# Side-chain replacements in a nanobody against a methyltransferase domain-containing protein

## The starting design

The starting design was a 122-residue nanobody (VHH) that met its target, a methyltransferase domain-containing protein, mainly through CDR3. All structures and outcomes here were computed, not measured. Numbering is sequential along each chain and follows no antibody scheme.

Target sequence: MDVAQAYGNVSDLYISLFGTPEKVDPDDLAFIGRHLSGRVLDLGCGPGHLSVYLRSLGADVTGIDLVPAFIDHARKTAPEIDFRVGSMDRLDVSQVDGILSWYSLIHRSPGEIDAVLAEFRRVLKPGGTLVVGFFGFTDGDEVSAFDHRVTTAWSWPAGEMAARLERAGFTGIDRDEREGGRPGRPHTAIAAKAV

Starting nanobody: QVQLVESGGGLVQPGGSLRLSCAASGFTISDAVMGWYRQAPGKQRELVARFSFTMGAKYADSVKGRFTISGDNAKNTVYLQMNSLKPEDTAVYYCNALVGDRSAEGYIDDYWGQGTQVTVSS

The binder's V33, L98 and I108 rested against a target helix bearing L13 and L17, while CDR2 met D12 and S16 on the same helix. CDR3 residues 101–107 ran past the target's F18, H49, W102, Y103, F135, H148 and R185. Each design was built on and compared with the best so far, called the reference.

## Design 1: T54D + D109Y

T54D + D109Y was expected to enhance affinity. In CDR2, T54 had leaned on the target's S16, whereas the new carboxylate formed a salt bridge with target K23. In CDR3, Y109 kept the aspartate's contact with target P183, a suitable partner for an aromatic ring, and added a hydrogen bond to the neighbouring G184 backbone. Either replacement could have supplied the gain, and both were carried forward.

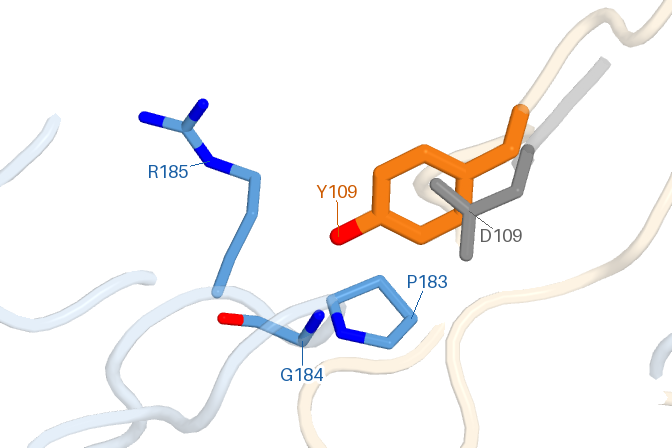
D109Y beside target P183, G184 and R185, with the old side chain gray, the new one orange and the target blue. Only one of the repeated predictions is pictured each time, with dashes for its possible hydrogen bonds; some don't hold up in repeat predictions, and the text doesn't count them.

## Design 2: A32S

A32S left predicted affinity about the same. Both alanine and serine at this CDR1 position only grazed target L17, which offers a hydroxyl no side-chain partner. The reference was kept.

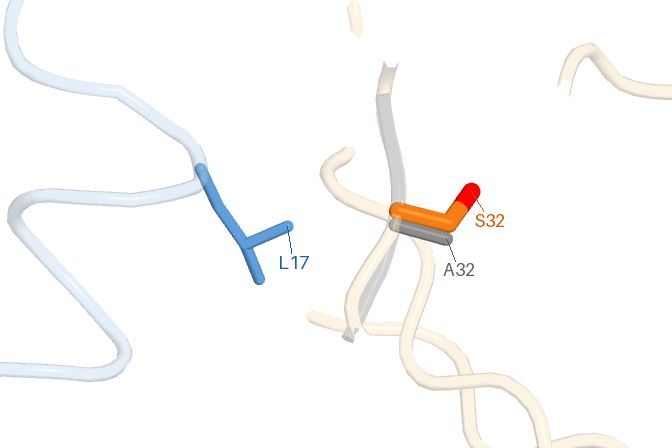
A32S near target L17.

## Design 3: R102T

The R102T design ranked level with the reference and was not adopted. In the reference, this CDR3 arginine made only marginal contact with target D25, as did the threonine. Its length and charge apparently contributed little.

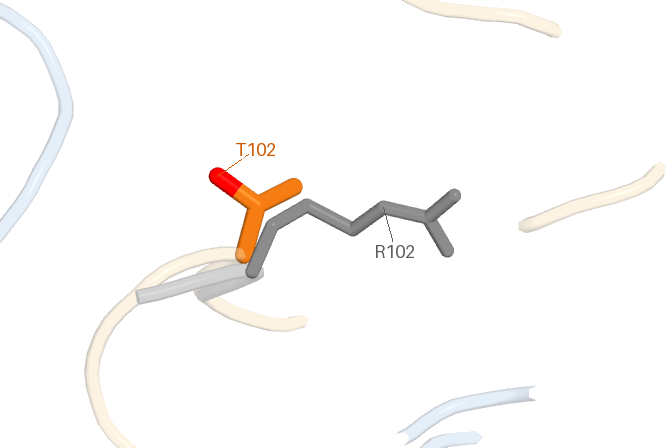
A close-up of R102T, with no target residue near enough to be drawn.

## Design 4: D101Y

With D101Y, predicted affinity was far lower. The CDR3 aspartate had lain against target G184 and hydrogen-bonded to the R185 backbone. With tyrosine, the binder could not be placed reliably. A short polar side chain probably suits this close approach to the target's main chain better than a bulky ring. The reference stood.

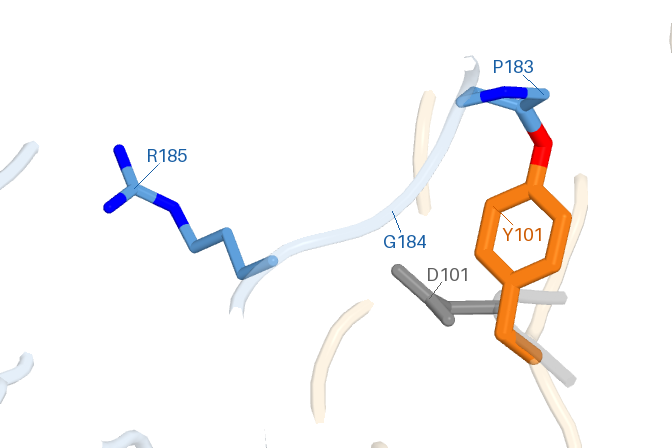
D101Y beside target P183, G184 and R185.

## Design 5: V33W + S52T + G106Y + I108F

V33W + S52T + G106Y + I108F ranked far worse and was discarded. The binder's V33 and I108 had shared target L13 and L17, S52 had hydrogen-bonded to target S16, and the G106 backbone to target H148. No dependable model of the new complex emerged. Every replacement added bulk, so crowding was plausible, but none could be singled out.

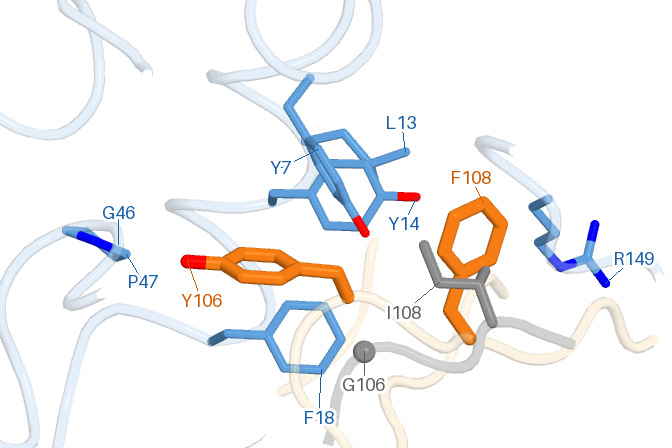
G106Y and I108F among target residues including L13, Y14, F18 and R149.

## Design 6: V33Y

V33Y was expected to make little difference to affinity. Valine had touched target L13 and L17, while tyrosine touched L13 and S16. This CDR1 site accommodated a ring, seemingly by trading one contact for another. Valine was retained.

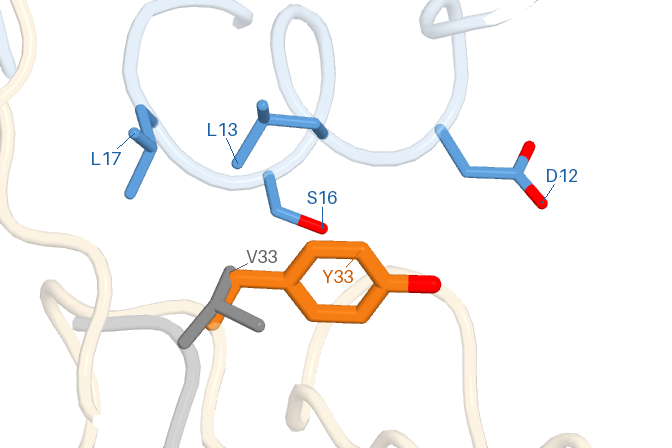
V33Y against target D12, L13, S16 and L17.

## Design 7: D54W + A104F + E105Y + I108Y

Predicted affinity was lower for D54W + A104F + E105Y + I108Y. W54 gave up the salt bridge to target K23 and lay against D12, I15 and H73. F104 lost contact with target Y103, Y105 lacked the glutamate's hydrogen bonds to target H49 and W102, and Y108 no longer reached target F18. The binder's K58 and D101 also lost their polar links. Together, the rings may have unseated the loops, and the set was dropped.

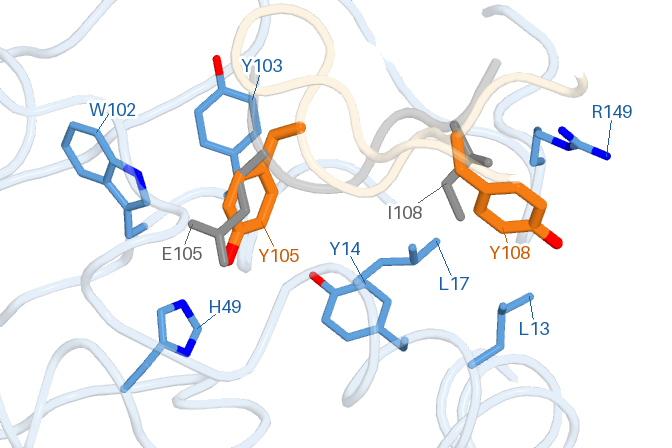
E105Y and I108Y with target residues including L13, L17, H49, W102, Y103 and R149.

## Design 8: E105Y

On its own, E105Y ranked better. The glutamate had sat among target F18, W102 and Y103, hydrogen-bonding to H49 and W102. Tyrosine kept the aromatic neighbours and the H49 bond, and exchanged the W102 bond for one to the F18 backbone. A ring with a hydroxyl probably suited this aromatic pocket better than a charged group, a benefit that the other replacements in design 7 had evidently masked. This became the reference.

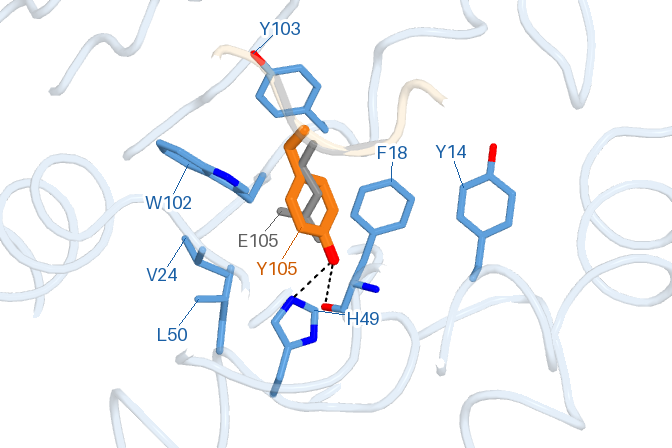
E105Y amid target residues including F18, H49, W102 and Y103.

## Design 9: V33S + M55T + L98Y + A104Y

V33S + M55T + L98Y + A104Y was expected to reduce affinity. S33 only skimmed the leucines that valine had covered, T55 moved from target D12 and S16 to I15, and Y98 simply kept the contact with target L13. Y104 retained target R185 but lost Y103 and F135, and the binder's D101 again lost its hold. This echoed design 7, hinting that position 104 lacked room for a ring, though neither design isolated it. Nothing was carried forward.

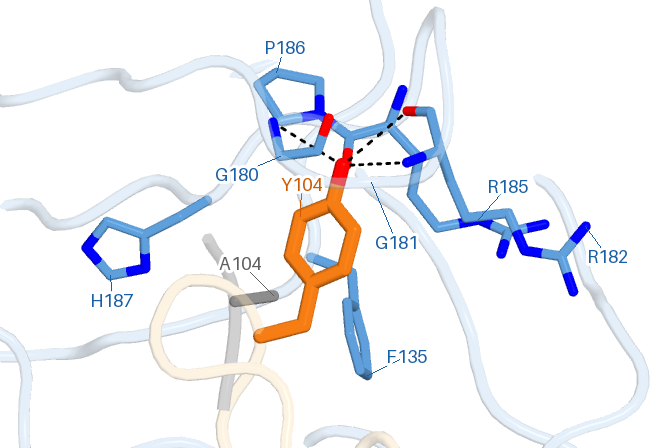
A104Y near target residues including F135, R185, P186 and H187.

## Design 10: A32S + S52A + L98E + I108V

Predicted affinity was higher with A32S + S52A + L98E + I108V. In CDR3, E98 preserved the leucine's contact with target L13 and added a salt bridge to R149. The shorter V108 released target L13 but stayed against Y14, L17, F18 and R149. A52 lost the serine's hydrogen bond to target S16, which the binder's D54 now supplied, while S32 remained peripheral, as in design 2. The salt bridge was a plausible but untested source of the gain. All four replacements entered the reference.

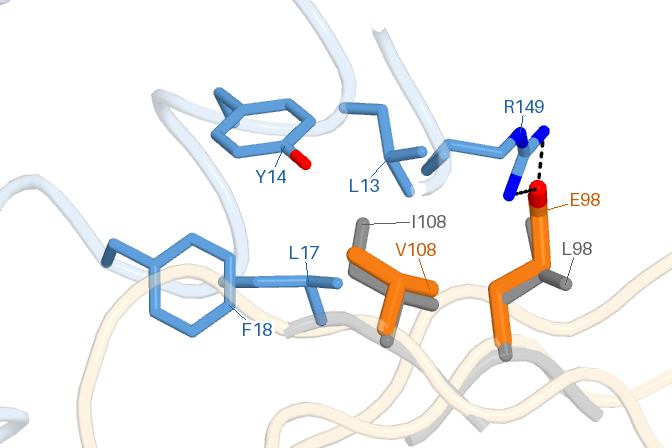
I108V and L98E beside target L13, Y14, L17, F18 and R149.

## Design 11: A52S + E98L + Y105P + V108I

The design carrying A52S + E98L + Y105P + V108I ranked far worse. Three replacements were reversions, restoring the S52 bond to target S16 and the I108 contact with L13 but removing the salt bridge to R149. Proline stayed in the aromatic pocket without the tyrosine's bonds to target H49 and F18, and the binder's D101 lost its contacts. Because the reverted residues had been tolerated in design 8, proline was the leading suspect. The reference was unchanged.

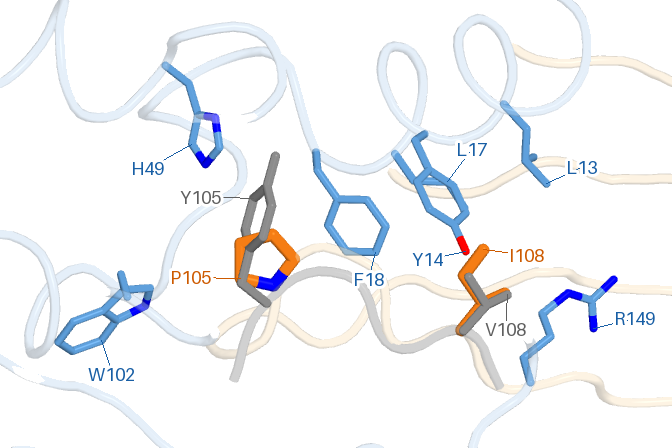
Y105P and V108I, with the old binder laid onto the new pose, near target residues including L17, F18, H49, W102 and R149.

## Design 12: V99Q

V99Q was expected to reduce affinity sharply. The CDR3 valine had only brushed target L17, and glutamine made no consistent target contact, yet the binder shifted position. So slight a contact did not explain the loss; valine may instead have supported the loop's shape. It was kept.

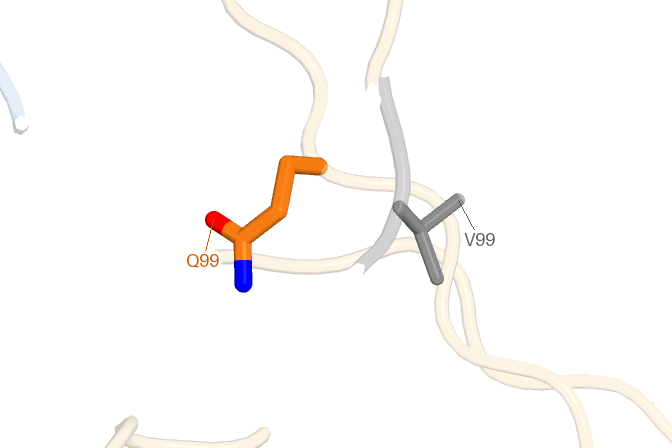
A close-up of V99Q, with no target residue within drawing range.

## Design 13: D54R + E98L + D101Y + Y105E

For D54R + E98L + D101Y + Y105E, predicted affinity was much lower. The replaced residues had hydrogen-bonded to target S16, paired with R149, held the R185 backbone and filled the aromatic pocket, respectively. The new binder's placement was too uncertain to read contacts from. D101Y alone had done similar damage, so little could be learned about the others, and the design was set aside.

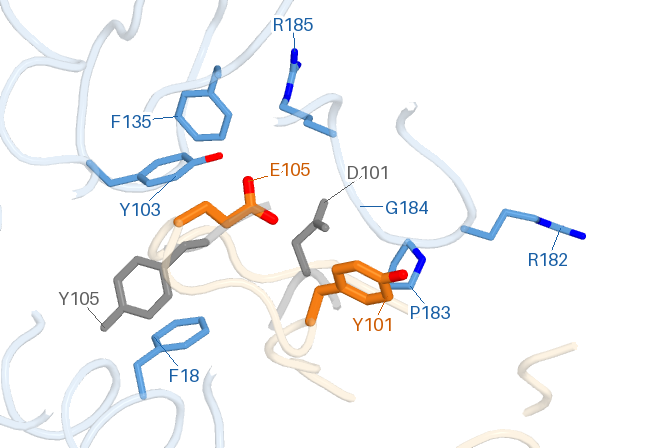
Y105E and D101Y with target residues including F18, Y103, F135, G184 and R185.

## Design 14: Y111R

Y111R ranked far below the reference. Late in CDR3, tyrosine had scarcely met target P183, and arginine made fuller contact with it. However, the binder's S103 and Y109 lost their links to target G184, and Y107 its contact with target H148. These indirect losses suggested that Y111 helped to position the loop, and it stayed in the reference.

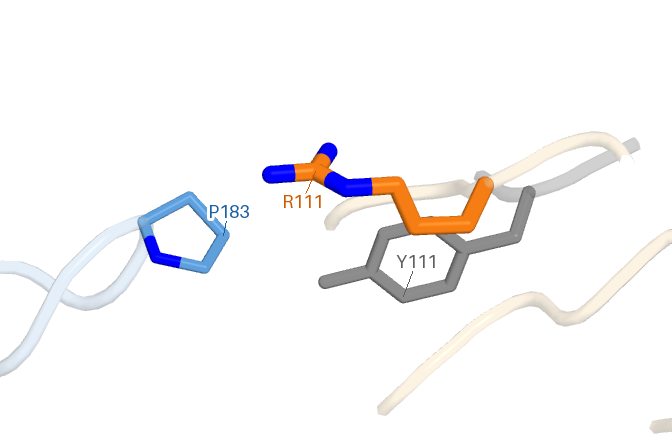
Y111R next to target P183.

## Design 15: S30N + D101Q + Y105F + Y107F

S30N + D101Q + Y105F + Y107F was expected to reduce affinity greatly. S30 had made no lasting contact, whereas Y107 had lain against target F135, F146, H148 and R185. The replacements lengthened the side chain at 101 and removed both tyrosine hydroxyls, including that in the pocket by target H49. With no trustworthy arrangement to inspect, the cause remained open. The set was not kept.

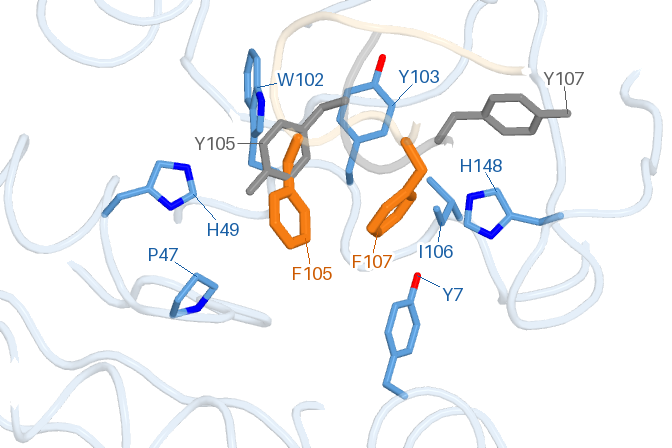
Y105F and Y107F among target residues including H49, W102, Y103 and H148.

## Design 16: D54T + E98V + Y105D + V108I

Predicted affinity was far lower after D54T + E98V + Y105D + V108I. T54 preserved the hydrogen bond to target S16, and I108 matched the valine's contacts. V98, however, lost the salt bridge to target R149, and D105 touched target W102 and Y103 without reaching F18 or H49. An underfilled pocket and the missing charge pair were both plausible causes. The reference was retained.

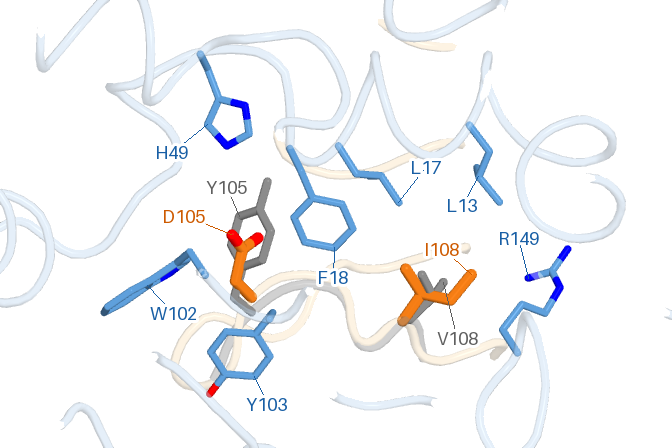
Y105D and V108I near target residues including L17, F18, H49, W102, Y103 and R149.

## The final design

Design 10 was the best overall, carrying A32S + S52A + T54D + L98E + E105Y + I108V + D109Y. It ranked far better than the start, and its interface was predicted with confidence.

Final nanobody: QVQLVESGGGLVQPGGSLRLSCAASGFTISDSVMGWYRQAPGKQRELVARFAFDMGAKYADSVKGRFTISGDNAKNTVYLQMNSLKPEDTAVYYCNAEVGDRSAYGYVYDYWGQGTQVTVSS

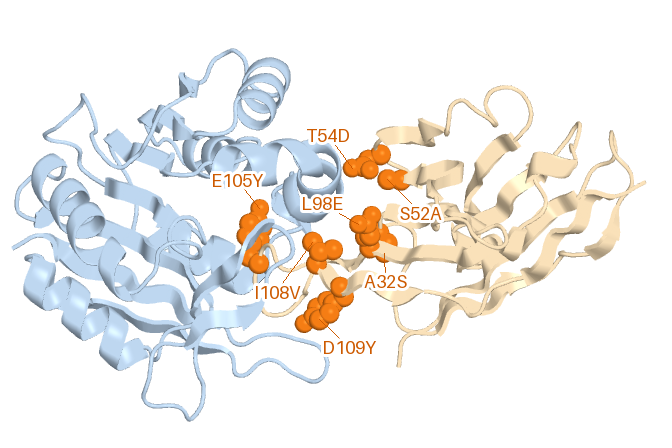
The whole final complex, with the target pale blue, the binder pale orange and side chains that differ from the start shown as orange spheres.

## What the target wants from a binder

The predictions favored an interface carried by CDR3. The clearest preferences, each tested alone, were tyrosine over glutamate at binder position 105, in the pocket of target F18, H49, W102 and Y103, and aspartate over tyrosine at 101, against the target backbone at G184 and R185. Small residues at 104 and 106, an aromatic at 107 and a compact aliphatic at 108 completed the modelled core.

Around it, the favored binder had an acid at 98 for target R149, an acid at 54 near target S16 and tyrosine at 109 against target P183, although these were adopted only in combinations. Binder V33 covered the target's helical leucines, R50 and K58 paired with target D12, and D31 with target K23. Positions 32, 33 and 102 tolerated the single replacements tried.

The predictions argued against adding several bulky rings at once, and every design that replaced Y105 fared much worse, though always alongside other changes. They also favored preserving V99 and Y111, which seemed to matter despite having almost no contact with the target.